# Designing an antibody Fv against riboflavin kinase

The target is riboflavin kinase from Paracoccus, the enzyme that phosphorylates riboflavin. Its site combines charged and hydrophobic helical residues with neighbouring loops and a little strand.

Target sequence: MIEQIDFIAEASREAALFAASRATRPRLLTGRVIHGNKLGRELGIPTANLAISPENAPAFGIYAVTAFLAGEAVAGIASWGTRPHFDDGAPLLEVHLFDFGRNIYGAMLAVRFDLYLRPEARFANIGEFMTQIQDDIAEARRFHQI

Starting design: VH: QVQLQESGAEVMKPGASVKISCKATGYTSTDNFMEWMKQRPGGGLEYIGEIDPDDGDTYYNEKFKGKATFTADTSSNTAYMQLSSLTSEDSAVYYCARYYNGGYYWGQGTTLTVSS VL: DIELTQSPATLSVTPGDSVSLSCRASQSIEFILHWYQQKSHEPPRLLIKYASERLSGIPSRFSGSGSGTDFTLSINSVETEDFGMYFCGQSIDYPLTFGGGTKLEIK

The predicted pose of the binder on its target:
């Protein structure tokens, strides 16, 4: 408990310093990691999902992000939005962390929104979906210089 | 070769409980969820829910909450489904299924008969 | 829950005929629809994933099409081994759901 509180405070300070260097005001959303969706796992792009109530949240869309956990900063990509027929229209943050293999289910994760990439989209087939996701990942990696 | 092997057929009385096992073999990495389905005679398929074998997290279809309970033993690559308070409505074939490496694999099915 | 409605309930055909099986979703499921074949006393077998992606080892006479709410499984020149039940299933949202099935039987 105390370690989680200290982690969040440290993540918040790190996020603020990073945003100042990019001339933007990042949004930091914090929540407990829940299961990612089946499609991501099946396609080899697993997600850490956060069910977070909106509070000064950024516009829905696809973002390059930095996640903070246990004093570690990990670059990633995130989808911020809602699913069709999701009860109450509650927002869901779906985060794919680059070059990351640890299971963090149940951990607290702080996510800084670094760069807006595009609005949410629908896809007619898996090929279009994968092409777009690969382009998004490539853009986020370029932004993070990795 | 990926294979899901379920436990054998069961004949049970109303009110009892039963535990069906599903053992996975022929794979080398952490996989997607182990899913459970019900198929009644002459009927379609119903999704009961699933379990993540890595951390034991579960999802239950609302229809089966309180009826089904999932567990997993990662050391033996075996998932379990317990069905409680059995009634004749529980008589069906039960399948486990899993997505792995581009394929979707089903157990052979476990036939459950509940009769007085 | 997302409902999947399959039609027709039964197709009676002669080997060599070509057929189309319909699956309609109660709301958009984009491309996240799968087709299964089930023969008597066997578990289902996945034929087509993501509406149109045929699994390895599935004969090319099977093809899937559609997106959104309307999906079709086509079988060109039905073989005797193709008779059985066909189900569609969606995995875009919980709970996962299946259609009621189409029985493909010999005329």

Every structure and binding effect here is computed rather than measured. Binder residues carry the prefix VH or VL, and unprefixed residues belong to the target. Numbering is sequential along each chain and follows no antibody scheme. Each round alters the working design, meaning the best so far.

## Round 1

VH N32A, VH E35W, VH D57E and VL S28D come together. Beforehand, VH E35 forms a salt bridge with K38, VH D57 rests against and hydrogen-bonds to H35, VH N32 grazes R41, and VL S28 grazes R122. How is the thermodynamic favourability of binding affected?

It is predicted to fall sharply, so the starting design stays. No reliable pose emerges. Losing the charge pair with K38 may contribute, but no replacement is tested alone.

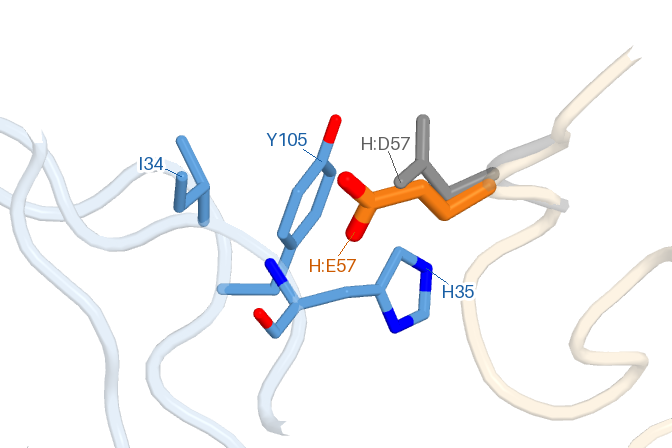
VH D57E is overlaid on the earlier pose, with the old side chain gray, the new one orange, and target I34, H35 and Y105 blue. The close-ups each come from a single predicted structure, whose polar contacts are dashed; the text follows the consensus of the predictions, so the two can differ.

## Round 2

VL I92, in CDR-L3, only brushes R83. Does VL I92L leave the target bound more firmly than the working design does?

No, less firmly by prediction, and isoleucine stays. The leucine brushes H85 instead. Such faint contacts do not explain the loss.

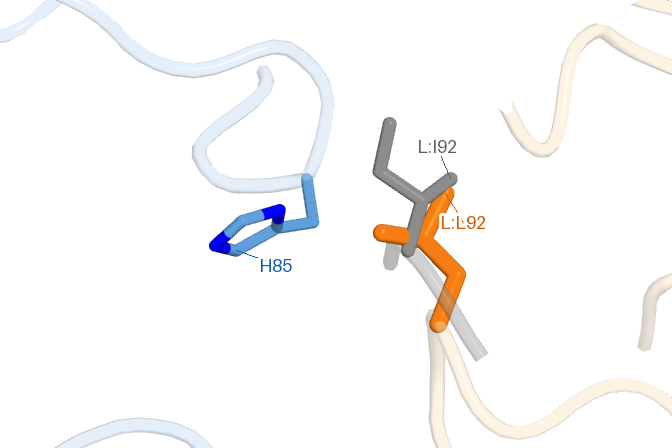
VL I92L is shown with target H85.

## Round 3

This round combines VH F33R, VH D57G, VL F31L and VL E53P. VH F33 lies against H35 and R41, VH D57 hydrogen-bonds to H35, VL F31 covers F123 through I126 plus F129, and VL E53 meets I126. What is the verdict?

Unfavourable, with far weaker predicted binding and no dependable pose, so the set is dropped. Losing aromatic surface or placing arginine near the positive R41 could each be responsible.

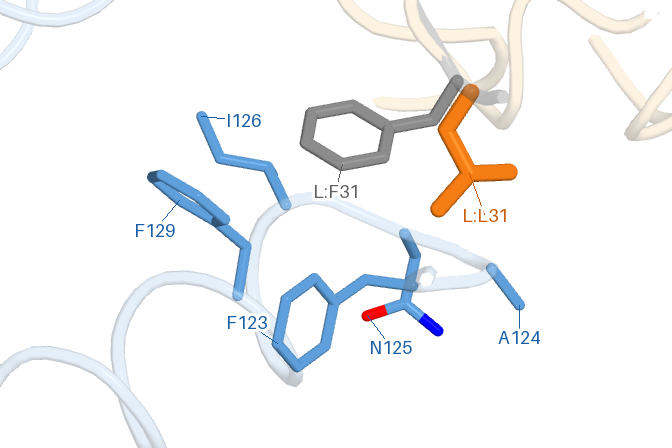
VL F31L is overlaid on the earlier pose beside target F123, A124, N125, I126 and F129.

## Round 4

VH E50, in CDR-H2, forms a salt bridge with K38. How is binding affected by VH E50Y?

Very negatively, the prediction says, and glutamate stays. The variant cannot be placed with confidence. This lone replacement suggests that K38 needs its acidic partner, that a bulky ring does not fit, or both.

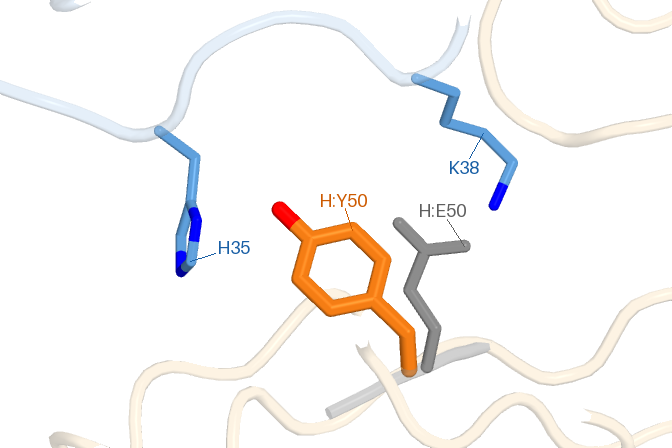
VH E50Y is overlaid on the earlier pose beside target H35 and K38.

## Round 5

VH T58, in CDR-H2, has no lasting contact with the target. Is VH T58A predicted to improve on the working design?

No, the two are roughly equal, and threonine stays. Alanine makes no lasting contact either, which probably explains the tie.

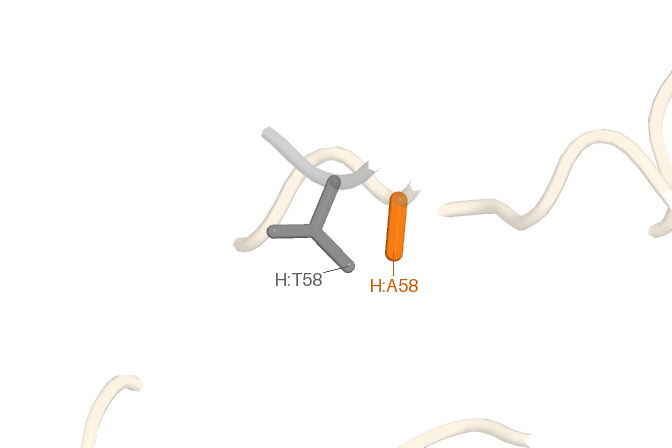
VH T58A is shown with no target residue near enough to draw.

## Round 6

The replacements are VH D31N, VH D55I, VH Y99N and VL F31W. VH D31 grazes R41, while VH D55 skims H35, N103 and Y105. VH Y99 leans on E42, and VL F31 covers the patch around I126. How is the thermodynamic favourability of binding affected?

It goes up in the prediction, and all four enter the working design. VL W31 keeps most of the old packing and hydrogen-bonds to the F123 backbone. VH I55 rests against N103 and hydrogen-bonds to it through its own backbone. VH N99 only grazes E42, and VH N31 has no lasting contact. Elsewhere, VH D57 gains a salt bridge with R41, though VH E35 now sits near the like-charged E42.

Tryptophan plausibly helps because its ring offers a hydrogen-bond donor that phenylalanine lacks, but the gain belongs to the set.

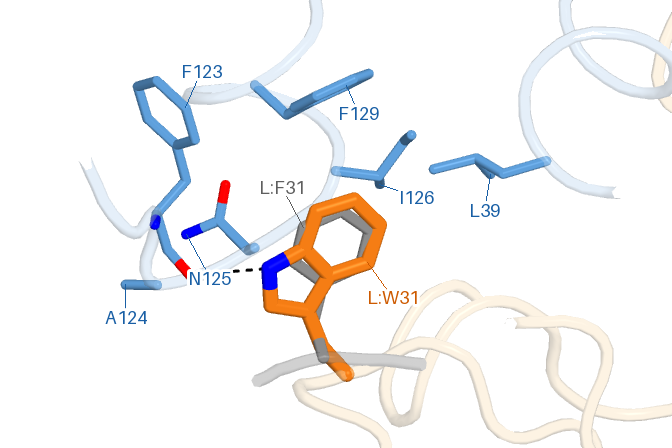
VL F31W is shown with target L39, F123, A124, N125, I126 and F129.

## Round 7

VH N31, in CDR-H1, has no steady partner on the target. Does VH N31S leave the target bound more firmly?

No, about as firmly in the model, so asparagine stays. Serine also finds no partner, probably why little changes, although VH I55 picks up contact with R102.

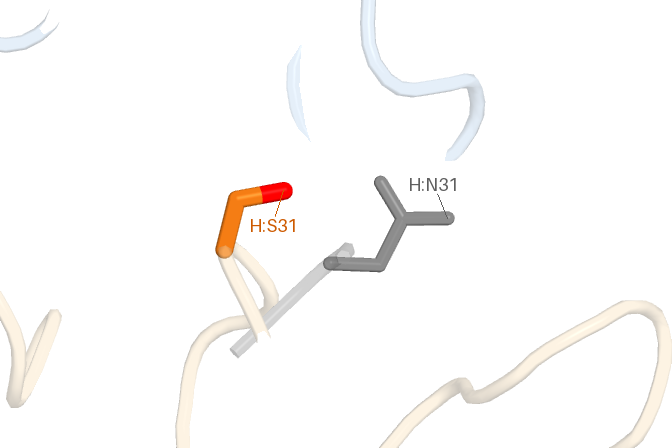
VH N31S is shown with the old binder overlaid on the new pose and no target residue near enough to draw.

## Round 8

VL Y50D, VL S91T, VL I92L and VL L96D come together. VL Y50 nestles against L39, L43 and I126, and both it and VL S91 hydrogen-bond to E42. VL I92 meets H85, and VL L96 meets K38. What is the verdict?

Unfavourable: predicted binding is far weaker, and the set is dropped. With no trustworthy pose, the cause is uncertain. Aspartate at VL 50 would put negative charge beside hydrophobic residues and E42, and VL I92L has already fared worse alone.

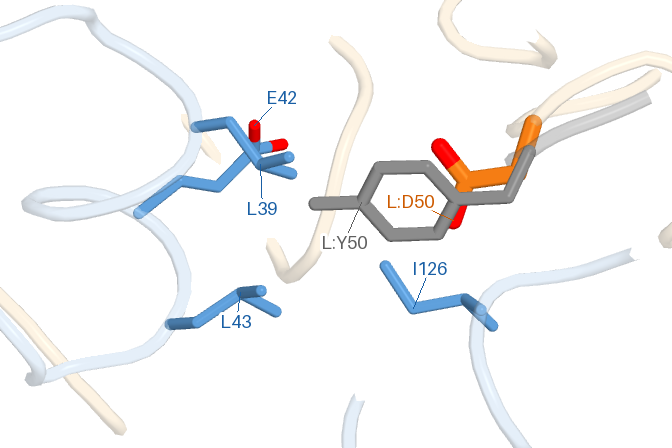
VL Y50D is shown with target L39, E42, L43 and I126.

## Round 9

This round combines VH F33W, VH D57Y, VL E30M and VL Y94D. VH F33 leans on R41, while VH D57 and VL E30 form salt bridges with R41 and R122 respectively. VL Y94 touches K38 and hydrogen-bonds to R41. How is binding affected?

It isn't, really, by prediction, and the working design stands. The pose shifts: VH W33 lies against R41 and E42, VH Y57 meets H35 and Y105, and VL M30 loses steady contact. New salt bridges join VL D94 to K38 and VH D52 to R41, perhaps offsetting those lost.

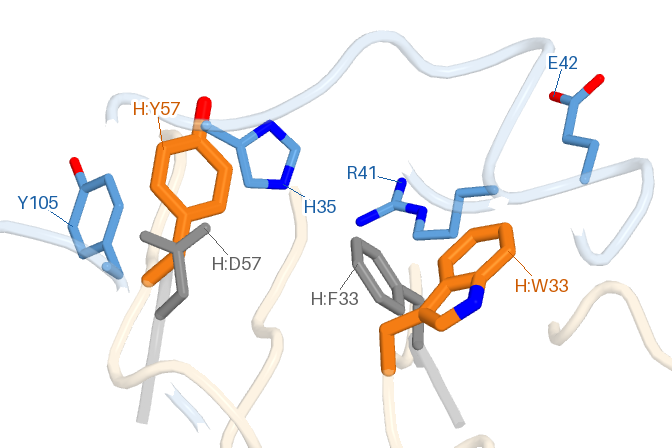
VH D57Y and VH F33W appear with target H35, R41, E42 and Y105, with the old binder overlaid on the new pose.

## Round 10

VH I55, in CDR-H2, meets N103 through packing and a backbone hydrogen bond. Is VH I55S predicted to be an improvement?

No, it is roughly equal, and isoleucine stays. Serine still touches N103 without the hydrogen bond, suggesting that neither that bond nor hydrophobic bulk is essential.

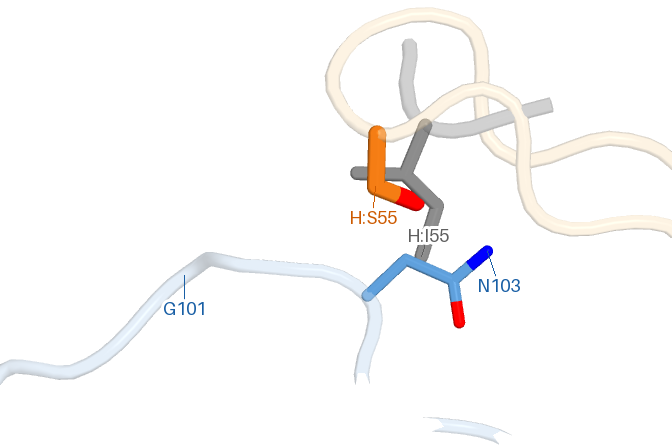
VH I55S is shown with target G101 and N103.

## Round 11

The replacements are VH F33I, VH E35W, VH I55D and VL I92V. VH F33 touches R41, VH E35 pairs with K38 near E42, VH I55 meets N103, and VL I92 meets H85. How is the thermodynamic favourability of binding affected?

It drops steeply in the prediction, and none is kept. Each new residue still touches its predecessor's partner, but VH W35 cannot form a salt bridge with K38, and VH D55 lacks the backbone hydrogen bond. Both variants containing VH E35W fare far worse, which casts suspicion on the lost charge pair without isolating it.

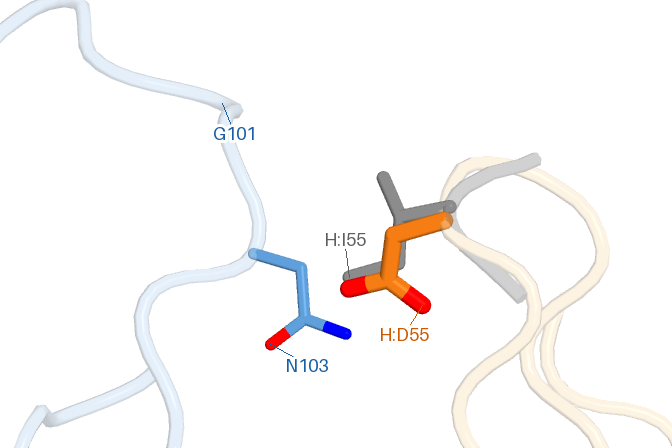
VH I55D is shown with target G101 and N103.

## Round 12

VH I55 still rests against N103 and hydrogen-bonds to it. Does VH I55V leave the target bound more firmly?

No, just about as firmly by prediction, so isoleucine remains. Like serine, valine keeps the packing and loses the hydrogen bond. The position apparently tolerates smaller uncharged residues.

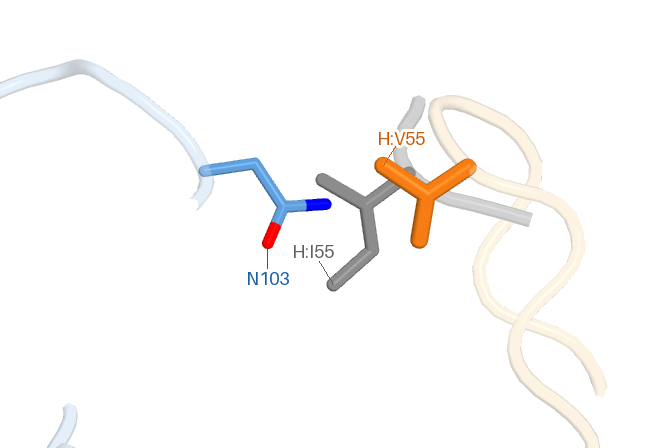
VH I55V appears with target N103, with the old binder overlaid on the new pose.

## Round 13

VL I32, in CDR-L1, sits against L39. What is the verdict on VL I32V?

Favourable: predicted binding improves, and valine joins the working design. It keeps the L39 contact, while neighbouring VL W31 now reaches L39 too and VH I55 meets R102. Trimming one carbon may let the hydrophobic side chains settle together more closely.

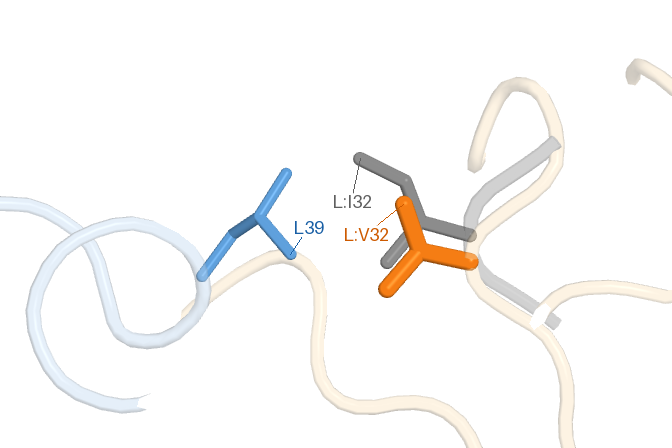
VL I32V is shown with target L39.

## Round 14

VL D93, in CDR-L3, lies against N37 and H85. How is binding affected by VL D93A?

Negatively, in the model, so aspartate stays. Alanine touches F86 instead, and VL I92 gains a backbone-to-backbone hydrogen bond with K38. These apparently fail to make up for aspartate's fit beside polar neighbours.

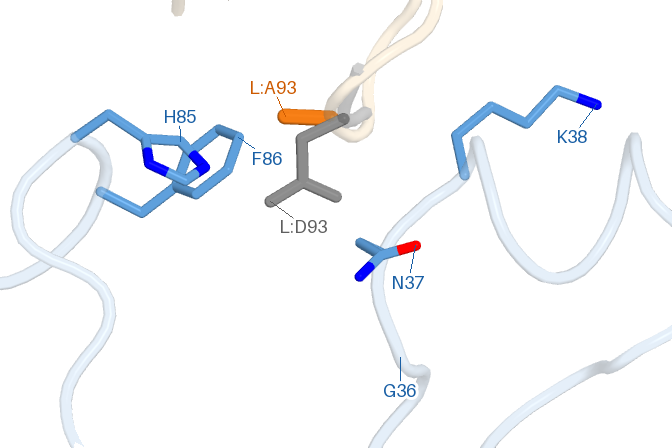
VL D93A is shown with target G36, N37, K38, H85 and F86.

## Round 15

VH E35D, VH G56L, VL Y50H and VL I92L come together. VH E35 pairs with K38, and VH G56 grazes N103. VL Y50 engages L39, E42, L43 and I126, while VL I92 touches H85 and shares a backbone hydrogen bond with L39. Is this variant predicted to be an improvement?

No, it is a large step backward and is dropped. VH D35 keeps the salt bridge and VH L56 still grazes N103, but VL H50 retains only I126, and VL L92 merely skims N37, K38 and L39. The VL losses seem the likelier cause, though the effects are not separated.

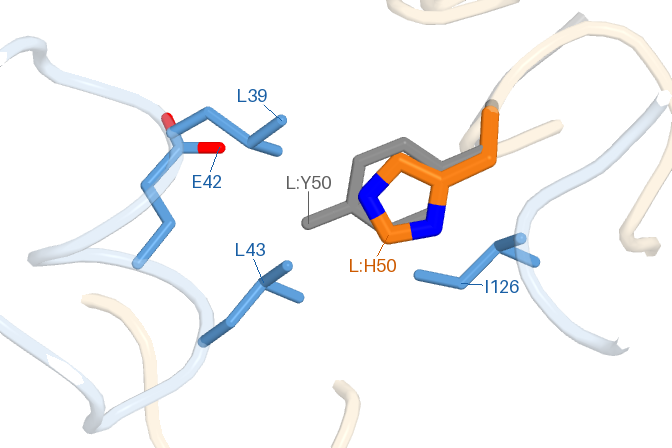
VL Y50H is shown with target L39, E42, L43 and I126.

## Round 16

VH D57, in CDR-H2, hydrogen-bonds to H35, forms a salt bridge with R41, and lies against H35, N103 and Y105. How does VH D57T affect the thermodynamic favourability of binding?

It is predicted to go down, and aspartate stays. Threonine offers only a backbone hydrogen bond to R41, and VH I55 loses its packing against R102 and N103. Disrupting this network probably explains the decline. Tyrosine is tolerated here in round 9, but amid other replacements and with VH D52 pairing with R41.

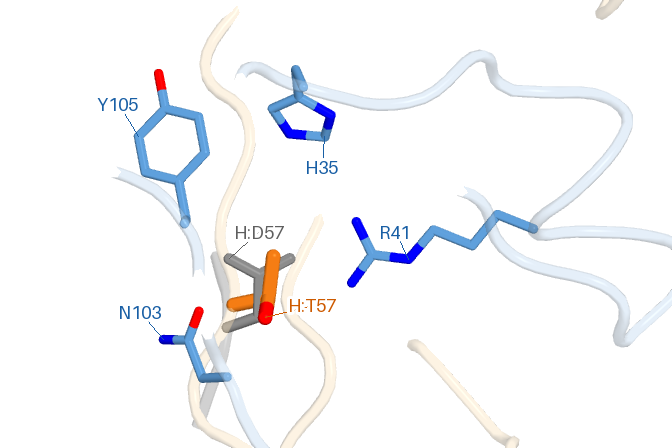
VH D57T is shown with target H35, R41, N103 and Y105.

## The resulting design

The best design comes from round 13 and carries VH D31N, VH D55I, VH Y99N, VL F31W and VL I32V. Its predicted binding is far better than the starting design's, and its interface is modelled with moderate confidence.

Final design: VH: QVQLQESGAEVMKPGASVKISCKATGYTSTNNFMEWMKQRPGGGLEYIGEIDPDIGDTYYNEKFKGKATFTADTSSNTAYMQLSSLTSEDSAVYYCARNYNGGYYWGQGTTLTVSS VL: DIELTQSPATLSVTPGDSVSLSCRASQSIEWVLHWYQQKSHEPPRLLIKYASERLSGIPSRFSGSGSGTDFTLSINSVETEDFGMYFCGQSIDYPLTFGGGTKLEIK

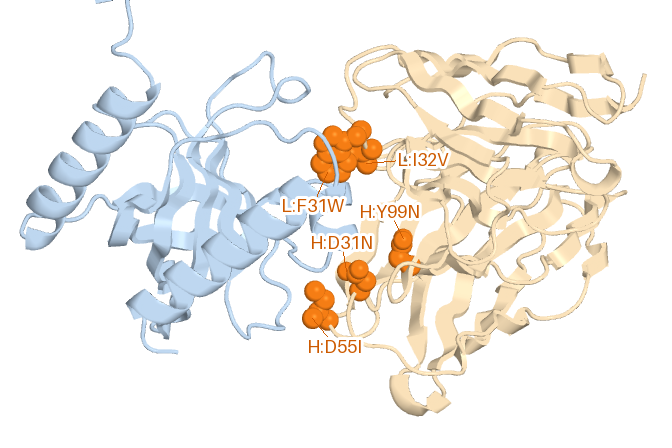
The whole complex shows the target in pale blue, the binder in pale orange, and side chains that differ from the start as orange spheres.

## What this target wants

The predictions favour acidic partners for K38 and R41: glutamate at VH 50, aspartate at VH 57 and, on less direct evidence, an acid at VH 35. They also favour aspartate over alanine at VL 93, beside N37 and H85.

Around the hydrophobic L39, L43, I126 and F129, they favour a compact valine at VL 32 alongside aromatic residues that also hydrogen-bond, VL W31 and VL Y50. VH F33, VL Y94 and VL L96 add packing around K38. Support for all of these except the valine comes from contacts and combined replacements.

VH 31, VH 55 and VH 58 accept the small uncharged replacements tried singly, without gain. The predictions argue against leucine at VL 92, against shrinking the aromatics on the hydrophobic patch, and especially against trading K38's acidic partners for bulky rings.